# Changing a minibinder against an SMI1/KNR4 family protein

The target is an SMI1/KNR4 family protein from Bacteroidota.

Target sequence: MCFAVYIGTNEEQEIGEFVPEKTDIYFEHLTEEELEGLRPKFSNPYLYYVGSDTGCSCGLQFDSKNYNDPNEEINKKSPKRFLEFINQQTLKENLEFYCCWEGDWNDPIEEKIEIDIRTISLDKNYFGLKERQFILFKKQEKPLANKT

Starting binder sequence: NPPPLSPEEILEIIYRFEMFLYDVRKARRKYGKKGRQLHQRIHELVKELQRLYRQWLRQREQGEDVEEVEQLIRQVIAELVEAEEELRRALEQQ

In silico complex, binder last:
Amino acid sequence: MCFAVYIGTNEEQEIGEFVPEKTDIYFEHLTEEELEGLRPKFSNPYLYYVGSDTGCSCGLQFDSKNYNDPNEEINKKSPKRFLEFINQQTLKENLEFYCCWEGDWNDPIEEKIEIDIRTISLDKNYFGLKERQFILFKKQEKPLANKT
Amino acid sequence: NPPPLSPEEILEIIYRFEMFLYDVRKARRKYGKKGRQLHQRIHELVKELQRLYRQWLRQREQGEDVEEVEQLIRQVIAELVEAEEELRRALEQQ
Repeated sequence: MCFAVYIGTNEEQEIGEFVPEKTDIYFEHLTEEELEGLRPKFSNPYLYYVGSDTGCSCGLQFDSKNYNDPNEEINKKSPKRFLEFINQQTLKENLEFYCCWEGDWNDPIEEKIEIDIRTISLDKNYFGLKERQFILFKKQEKPLANKT
Repeated sequence: NPPPLSPEEILEIIYRFEMFLYDVRKARRKYGKKGRQLHQRIHELVKELQRLYRQWLRQREQGEDVEEVEQLIRQVIAELVEAEEELRRALEQQ
């Protein structure tokens, strides 16, 4: 079983259909069983499963050490799109993230961390997927220089 | 010499296993350790097949020898079929 990745958002997200070789990320509604275990972990009202170009969440995994390996280029598609999504969401609101093994929805959170997405790059410090890790992606603060 | 591979045949196999992973996800079954390992192996094999397919296309376009990459592709496909059967059996035992 691959990892399952979930997000909590303050605005509804468009549900996507997985299309082999075309989809980079997609969102699905949670089942009642998923909601029963996951709802207490999240503060945001809208919860979604995040799938990737492999049809499951596992394609969101990437090791930054492999960034310059040409054979790993194909593995960058979903992580890049996911980082873009997180960046866009955190311009306005906090974004919540949780990773667990599929089926382990009732297991307790093992680790909580906070991340400013602006400090993350796919080539250096991509967060990867870790069992029972909750990440708060913090709303971005205004730039210190407020010039147009 | 084995029959030549076509790009359409390899892509259809990639689509098959991407849809298999998607369908397994949709079933939302809790797995034991063996099921987790098999799912991860299938995921890695699909990624490897995609990498080999792109390499095979590049070598064909450049007129390079493709025998080695074709042998690897056939090996990965065989491993995918076996792992798929094993995962299906593991999921039915739950």

All structures and outcomes here come from computed predictions, not from measurements of binding.

## Mutant 1

Q: What does Arg54Met, in the binder's second helix, do to the starting design?

A: Predicted affinity rises. Both side chains touch target Ile74, but methionine removes a positive charge near target Lys77, probably relieving repulsion. Binder His43 also gains hydrogen bonds to target Thr54 and Gly59. This becomes the baseline.

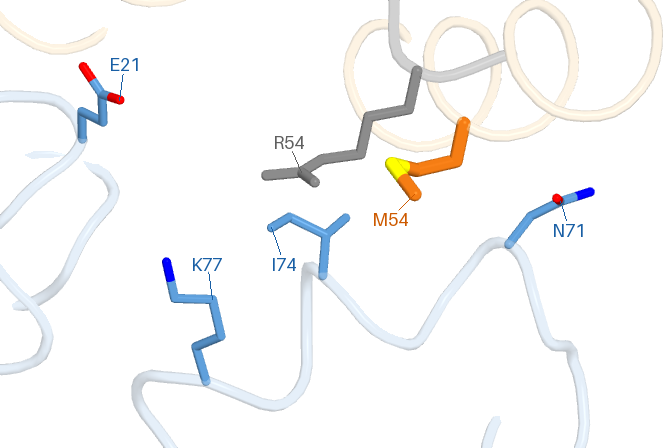
Arg54Met, with the old side chain gray, the new one orange, and target residues including Ile74 and Lys77 blue. The close-ups each come from a single predicted structure, whose polar contacts are dashed; the discussion ignores those that don't recur across predictions.

## Mutant 2

Q: How does Arg25Lys, in the binder's first helix, compare?

A: The modelled interaction gets weaker. Arginine forms salt bridges with target Glu28, Glu34 and Glu102 and lies against Tyr49. Lysine keeps only Glu28 and Tyr49, perhaps because its smaller tip spans less of this patch.

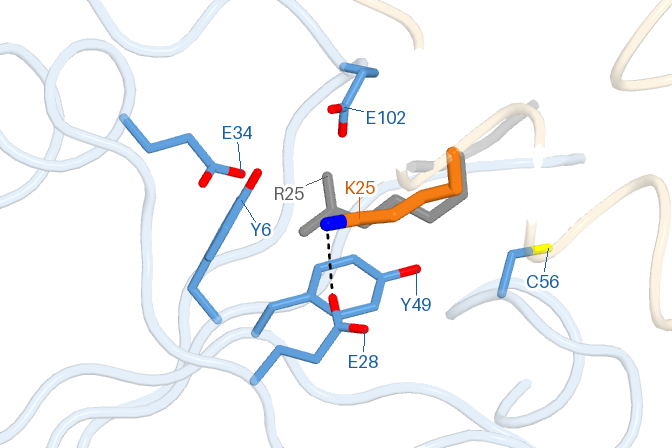
Arg25Lys beside target Glu28, Glu34, Tyr49 and Glu102.

## Mutant 3

Q: What follows from Arg25Leu/Gln50Glu/Arg58Gln?

A: This mutant is far less likely to bind, by the model. No reliable placement emerges, so new contacts cannot be read. The changes remove positive charge and add negative charge against an acidic surface, a plausible cause, but none can be blamed individually.

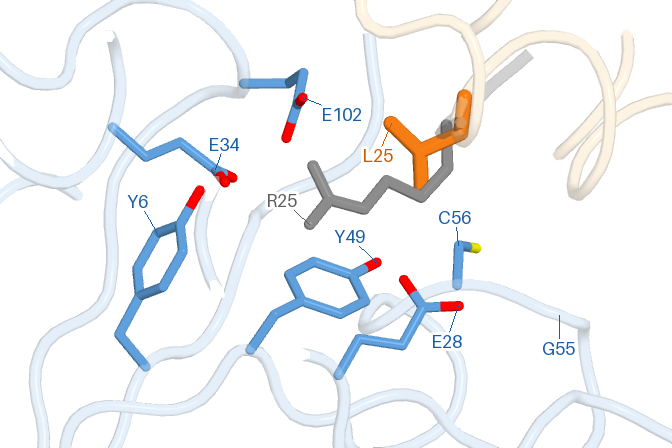
Arg25Leu with target Glu28, Glu34, Tyr49 and Glu102.

## Mutant 4

Q: What about Arg25Asn alone?

A: Predicted affinity falls. Asparagine hydrogen-bonds to target Tyr49 and touches Cys56, but loses arginine's salt bridges. It seems too short to cover the patch.

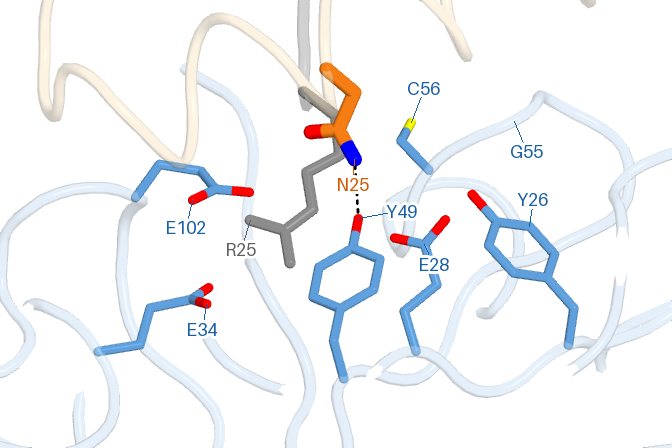
Arg25Asn among target Glu28, Tyr49, Cys56 and Glu102.

## Mutant 5

Q: How does Arg36Val, in the second helix, fare?

A: It underperforms in silico by a wide margin. Arginine lies against target Trp101 and pairs with Asp104, whereas valine meets only Met1. Binder Lys30 also loses Asp104, and binder Arg28 leaves target Trp105, suggesting that Arg36 anchors the binder to this target loop.

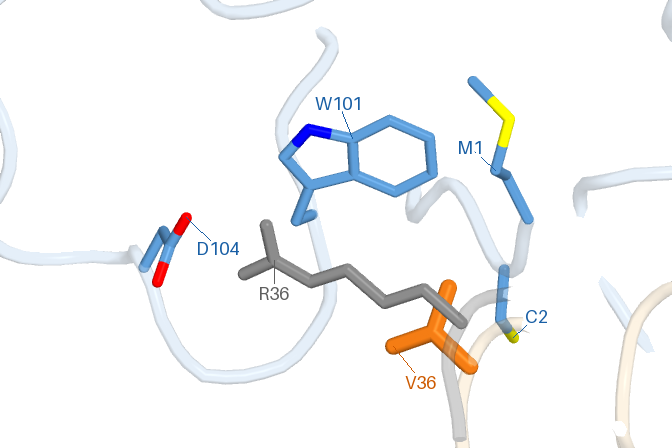
Arg36Val near target Met1, Trp101 and Asp104.

## Mutant 6

Q: What is the effect of Glu18Asn, in the first helix?

A: Predicted affinity is higher. Either residue touches target Phe18 and Thr54, so local contacts offer little explanation, though shedding a negative charge may suit this acidic target. Binder Lys47 and Gln50 gain hydrogen bonds to target Asn75. The change joins the baseline.

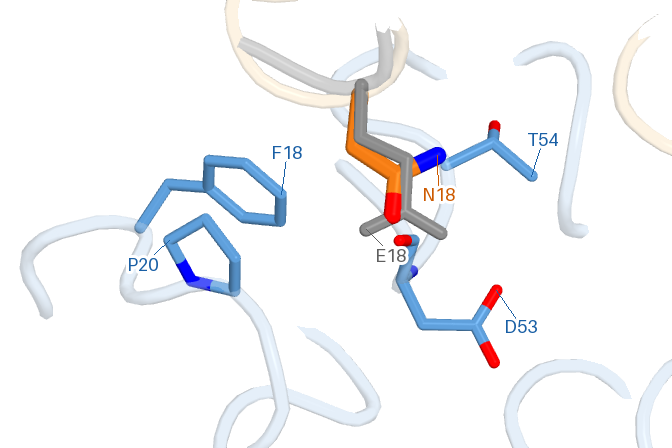
Glu18Asn beside target Phe18 and Thr54.

## Mutant 7

Q: What happens with Arg28Lys, in the loop between the binder's helices?

A: Predicted affinity is about the same. Lysine retains target Thr31, Glu34 and Trp105 and trades a salt bridge with Glu28 for one with Glu102. Binder Arg25 loses its bridges to Glu34 and Glu102, so the pairings appear to reshuffle. The baseline keeps Arg28.

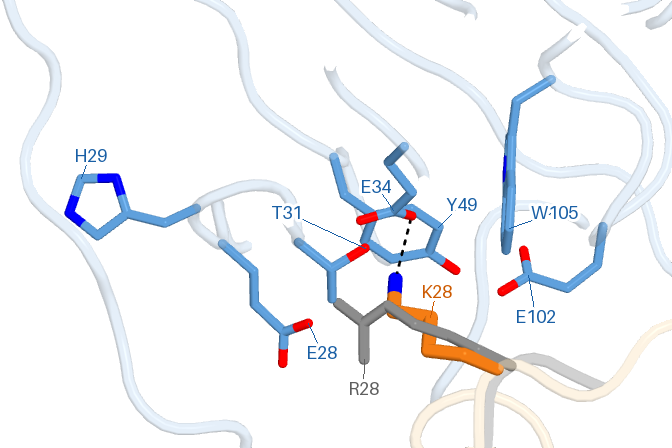
Arg28Lys with target Thr31, Glu34, Glu102 and Trp105.

## Mutant 8

Q: How does Arg51Thr, in the second helix, turn out?

A: The binder is less likely to bind, by the model. Arginine rests against target Asn71 and Glu72, while threonine reaches only Asn71. The shorter side chain probably leaves this target helix less well covered.

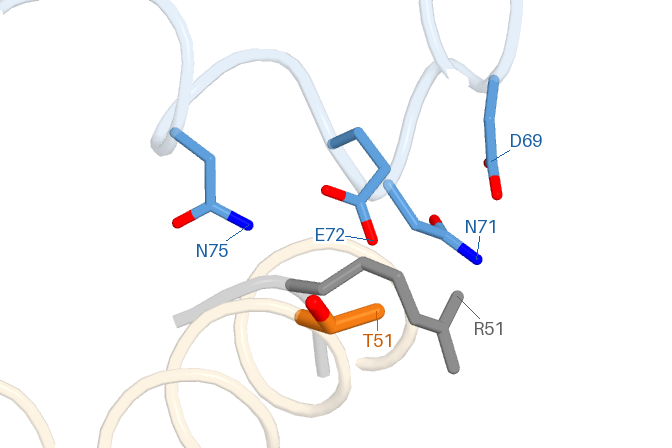
Arg51Thr facing target Asn71 and Glu72.

## Mutant 9

Q: And Lys26Arg, in the first helix?

A: The modelled interaction holds steady. Lysine's salt bridge with target Glu28 gives way to a glancing contact, suggesting that this pairing matters little. Lys26 stays.

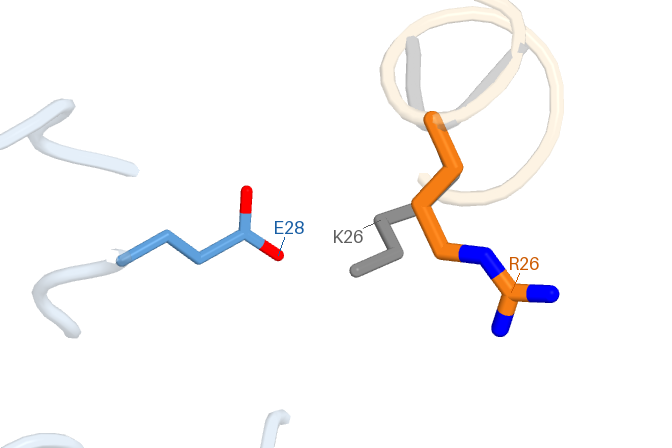
Lys26Arg near target Glu28.

## Mutant 10

Q: What does Arg25Tyr/Gln50Arg/Arg58Trp do?

A: It outperforms the baseline in silico, and all three changes are carried forward. Tyr25 gives up arginine's salt bridges and lays its ring against target Glu28 and Tyr49. Arg50 keeps glutamine's contacts with target Ile74 and Asn75, adding a salt bridge to Asp53 and a hydrogen bond to the Ile74 backbone. Trp58 loses a hydrogen bond to target Asn71 and finds no lasting partner.

No change can take the credit alone. Still, position 25 can evidently go uncharged in this combination, so the shortfalls of lysine and asparagine may partly reflect their smaller bulk.

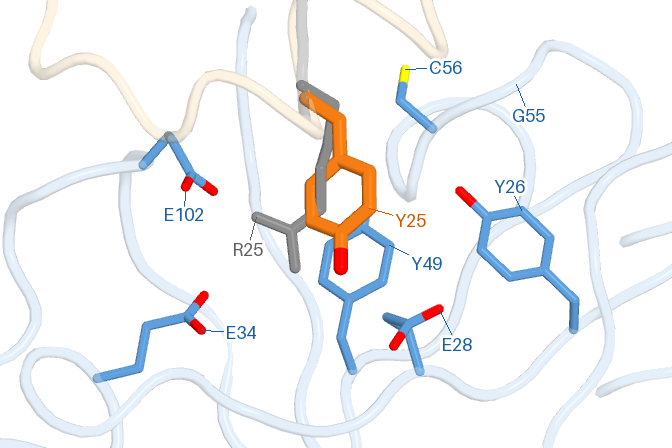
Arg25Tyr with target Glu28, Glu34, Tyr49 and Glu102.

## Mutant 11

Q: Where does Arg51Met leave the design?

A: Predicted affinity barely moves. Methionine drops the salt bridge that arginine now makes with target Asp69 but still touches Asn71 and Glu72. Together with the threonine result, this suggests that length matters more than charge here. Arg51 remains.

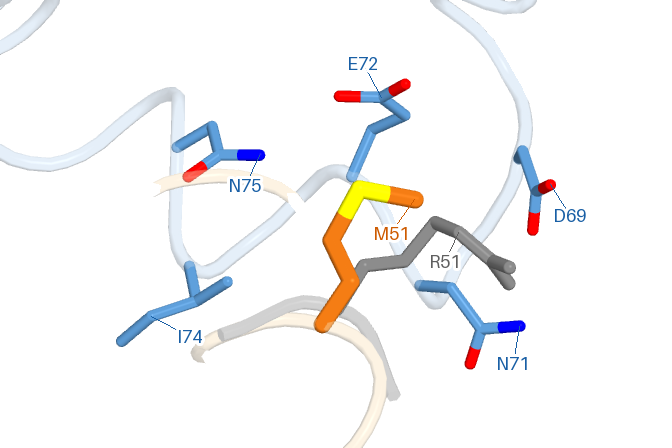
Arg51Met beside target Asp69, Asn71 and Glu72.

## Mutant 12

Q: What comes of His39Phe, in the second helix?

A: It performs on a par with the baseline in silico and is not kept. Histidine touches target Met1 and Cys2, and phenylalanine touches Cys2 and Cys56. Either ring seems to suit these sulfur-containing neighbors.

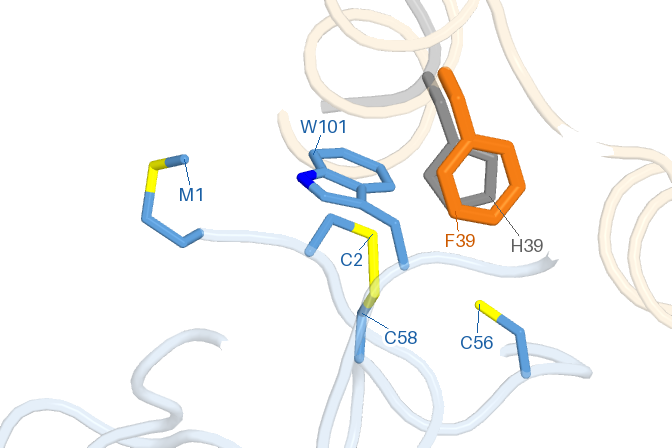
His39Phe among target Met1, Cys2 and Cys56.

## Mutant 13

Q: How about Gln40Met, one position along?

A: Predicted affinity is essentially unchanged, so Gln40 stays. Methionine keeps the contact with target Met1 and adds Trp101, while binder Lys47 loses its salt bridge to target Asp63. These shifts may offset each other.

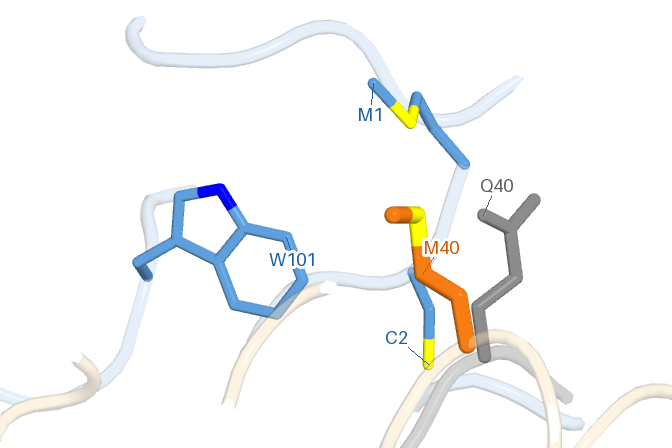
Gln40Met near target Met1 and Trp101.

## Mutant 14

Q: What results from Tyr15Asn, in the first helix?

A: The mutant is about as likely to bind, by the model. Asparagine preserves contact with target Pro20 and Glu21 and adds a hydrogen bond to Glu21, while binder Arg51 loses target Asp69. The ring appears dispensable, though the baseline retains it.

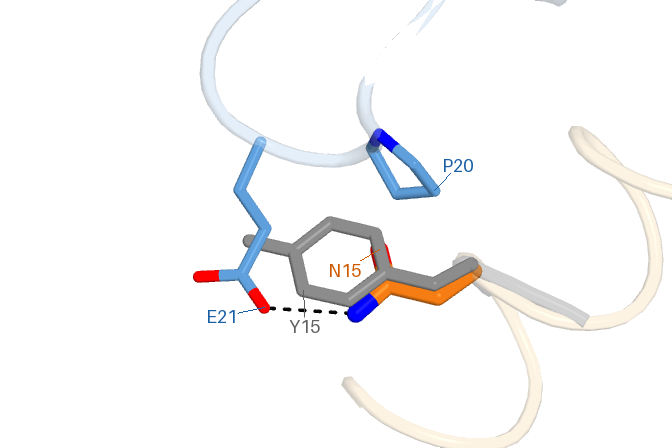
Tyr15Asn beside target Pro20 and Glu21.

## Mutant 15

Q: What does the model make of His43Phe, in the second helix?

A: The modelled interaction is similar, and His43 is retained. Phenylalanine cannot make histidine's hydrogen bonds to target Thr54 and the Gly59 backbone, yet it sits against Thr54, Cys58 and Gly59. Filling the space may matter more than those bonds.

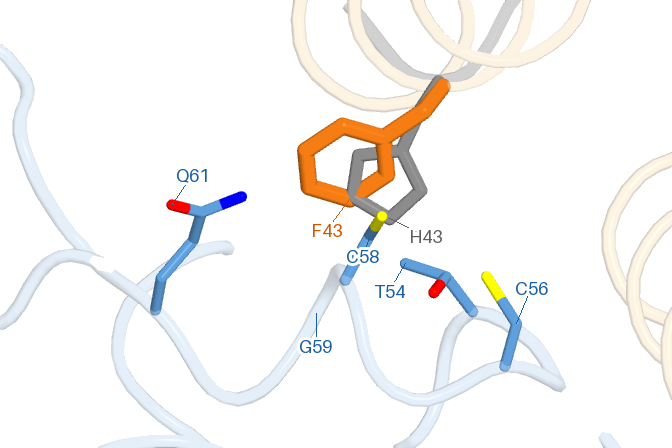
His43Phe with target Thr54, Cys58 and Gly59.

## Mutant 16

Q: How does Tyr31Lys/Arg36Phe/Lys47Arg compare?

A: Predicted affinity is lower. In the binder's loop, Lys31 trades contact with target Cys2 for a salt bridge to Glu102. Phe36 keeps target Trp101 but loses Asp104. Arg47 loses the bridge to target Asp63 and a hydrogen bond to Asn75, gaining one to the Gln61 backbone.

As with Arg36Val, binder Lys30 and Arg28 let go of target Asp104 and Trp105. That points toward position 36, although the changes cannot be separated.

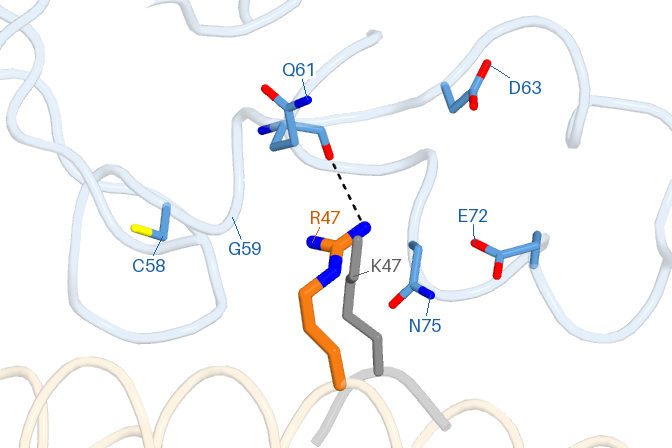
Lys47Arg near target Gln61, Asp63 and Asn75.

## Mutant 17

Q: What happens with Tyr22Ile, in the first helix?

A: Predicted affinity falls sharply. Tyrosine nestles among target Phe18, Tyr26 and Gly55, and isoleucine no longer reaches Tyr26. Binder Met19 and Tyr25 also lose target Pro20 and Glu28, respectively. The broad ring probably seats this helix in a way that a branched side chain cannot.

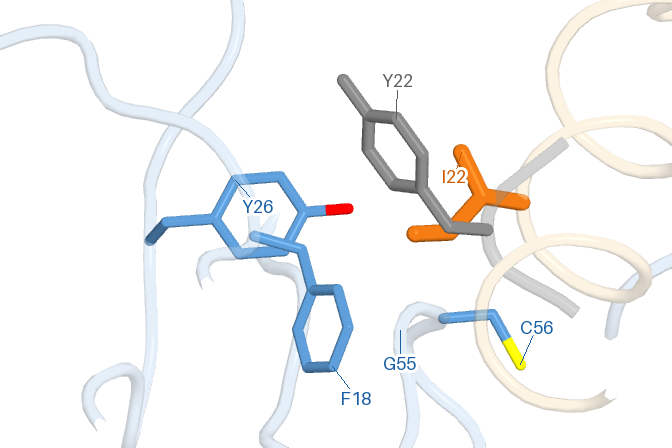
Tyr22Ile among target Phe18, Tyr26 and Gly55.

## What this target wants from a binder

The best design is mutant 10, carrying Glu18Asn/Arg25Tyr/Gln50Arg/Arg54Met/Arg58Trp. It far outperforms the start in silico, and its interface is predicted with confidence.

Final binder sequence: NPPPLSPEEILEIIYRFNMFLYDVYKARRKYGKKGRQLHQRIHELVKELRRLYMQWLWQREQGEDVEEVEQLIRQVIAELVEAEEELRRALEQQ

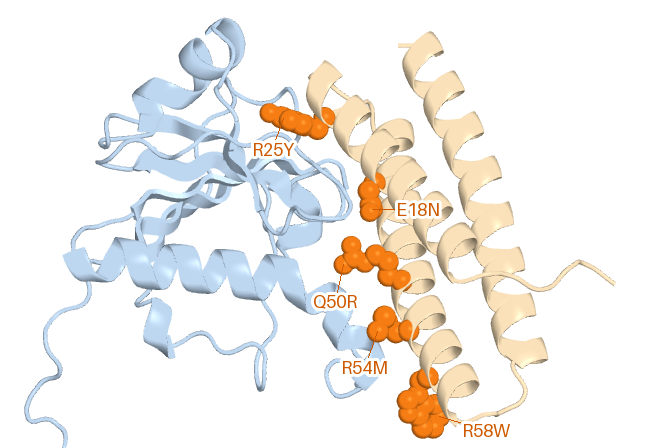
The whole final complex, with the target pale blue, the binder pale orange and side chains that differ from the start as orange spheres.

The predictions most clearly favor an aromatic ring at binder position 22, against target Phe18 and Tyr26, and arginine at 36, against target Trp101 and Asp104. They also favor neutral asparagine at 18, methionine at 54 beside target Ile74, and a long side chain at 51. Tyr25 over target Tyr49 and Arg50 near target Asp53 are supported only as a package with Trp58.

Binder positions 15, 26, 28, 39, 40 and 43 each tolerate the alternative tried, and an added hydrogen bond or contact does not guarantee a predicted gain. The predictions argue against small branched residues at 22, 36 and 51, and against lysine or asparagine at 25. They also suggest avoiding a positive charge near target Lys77 and a broad shift toward negative charge against this acidic surface.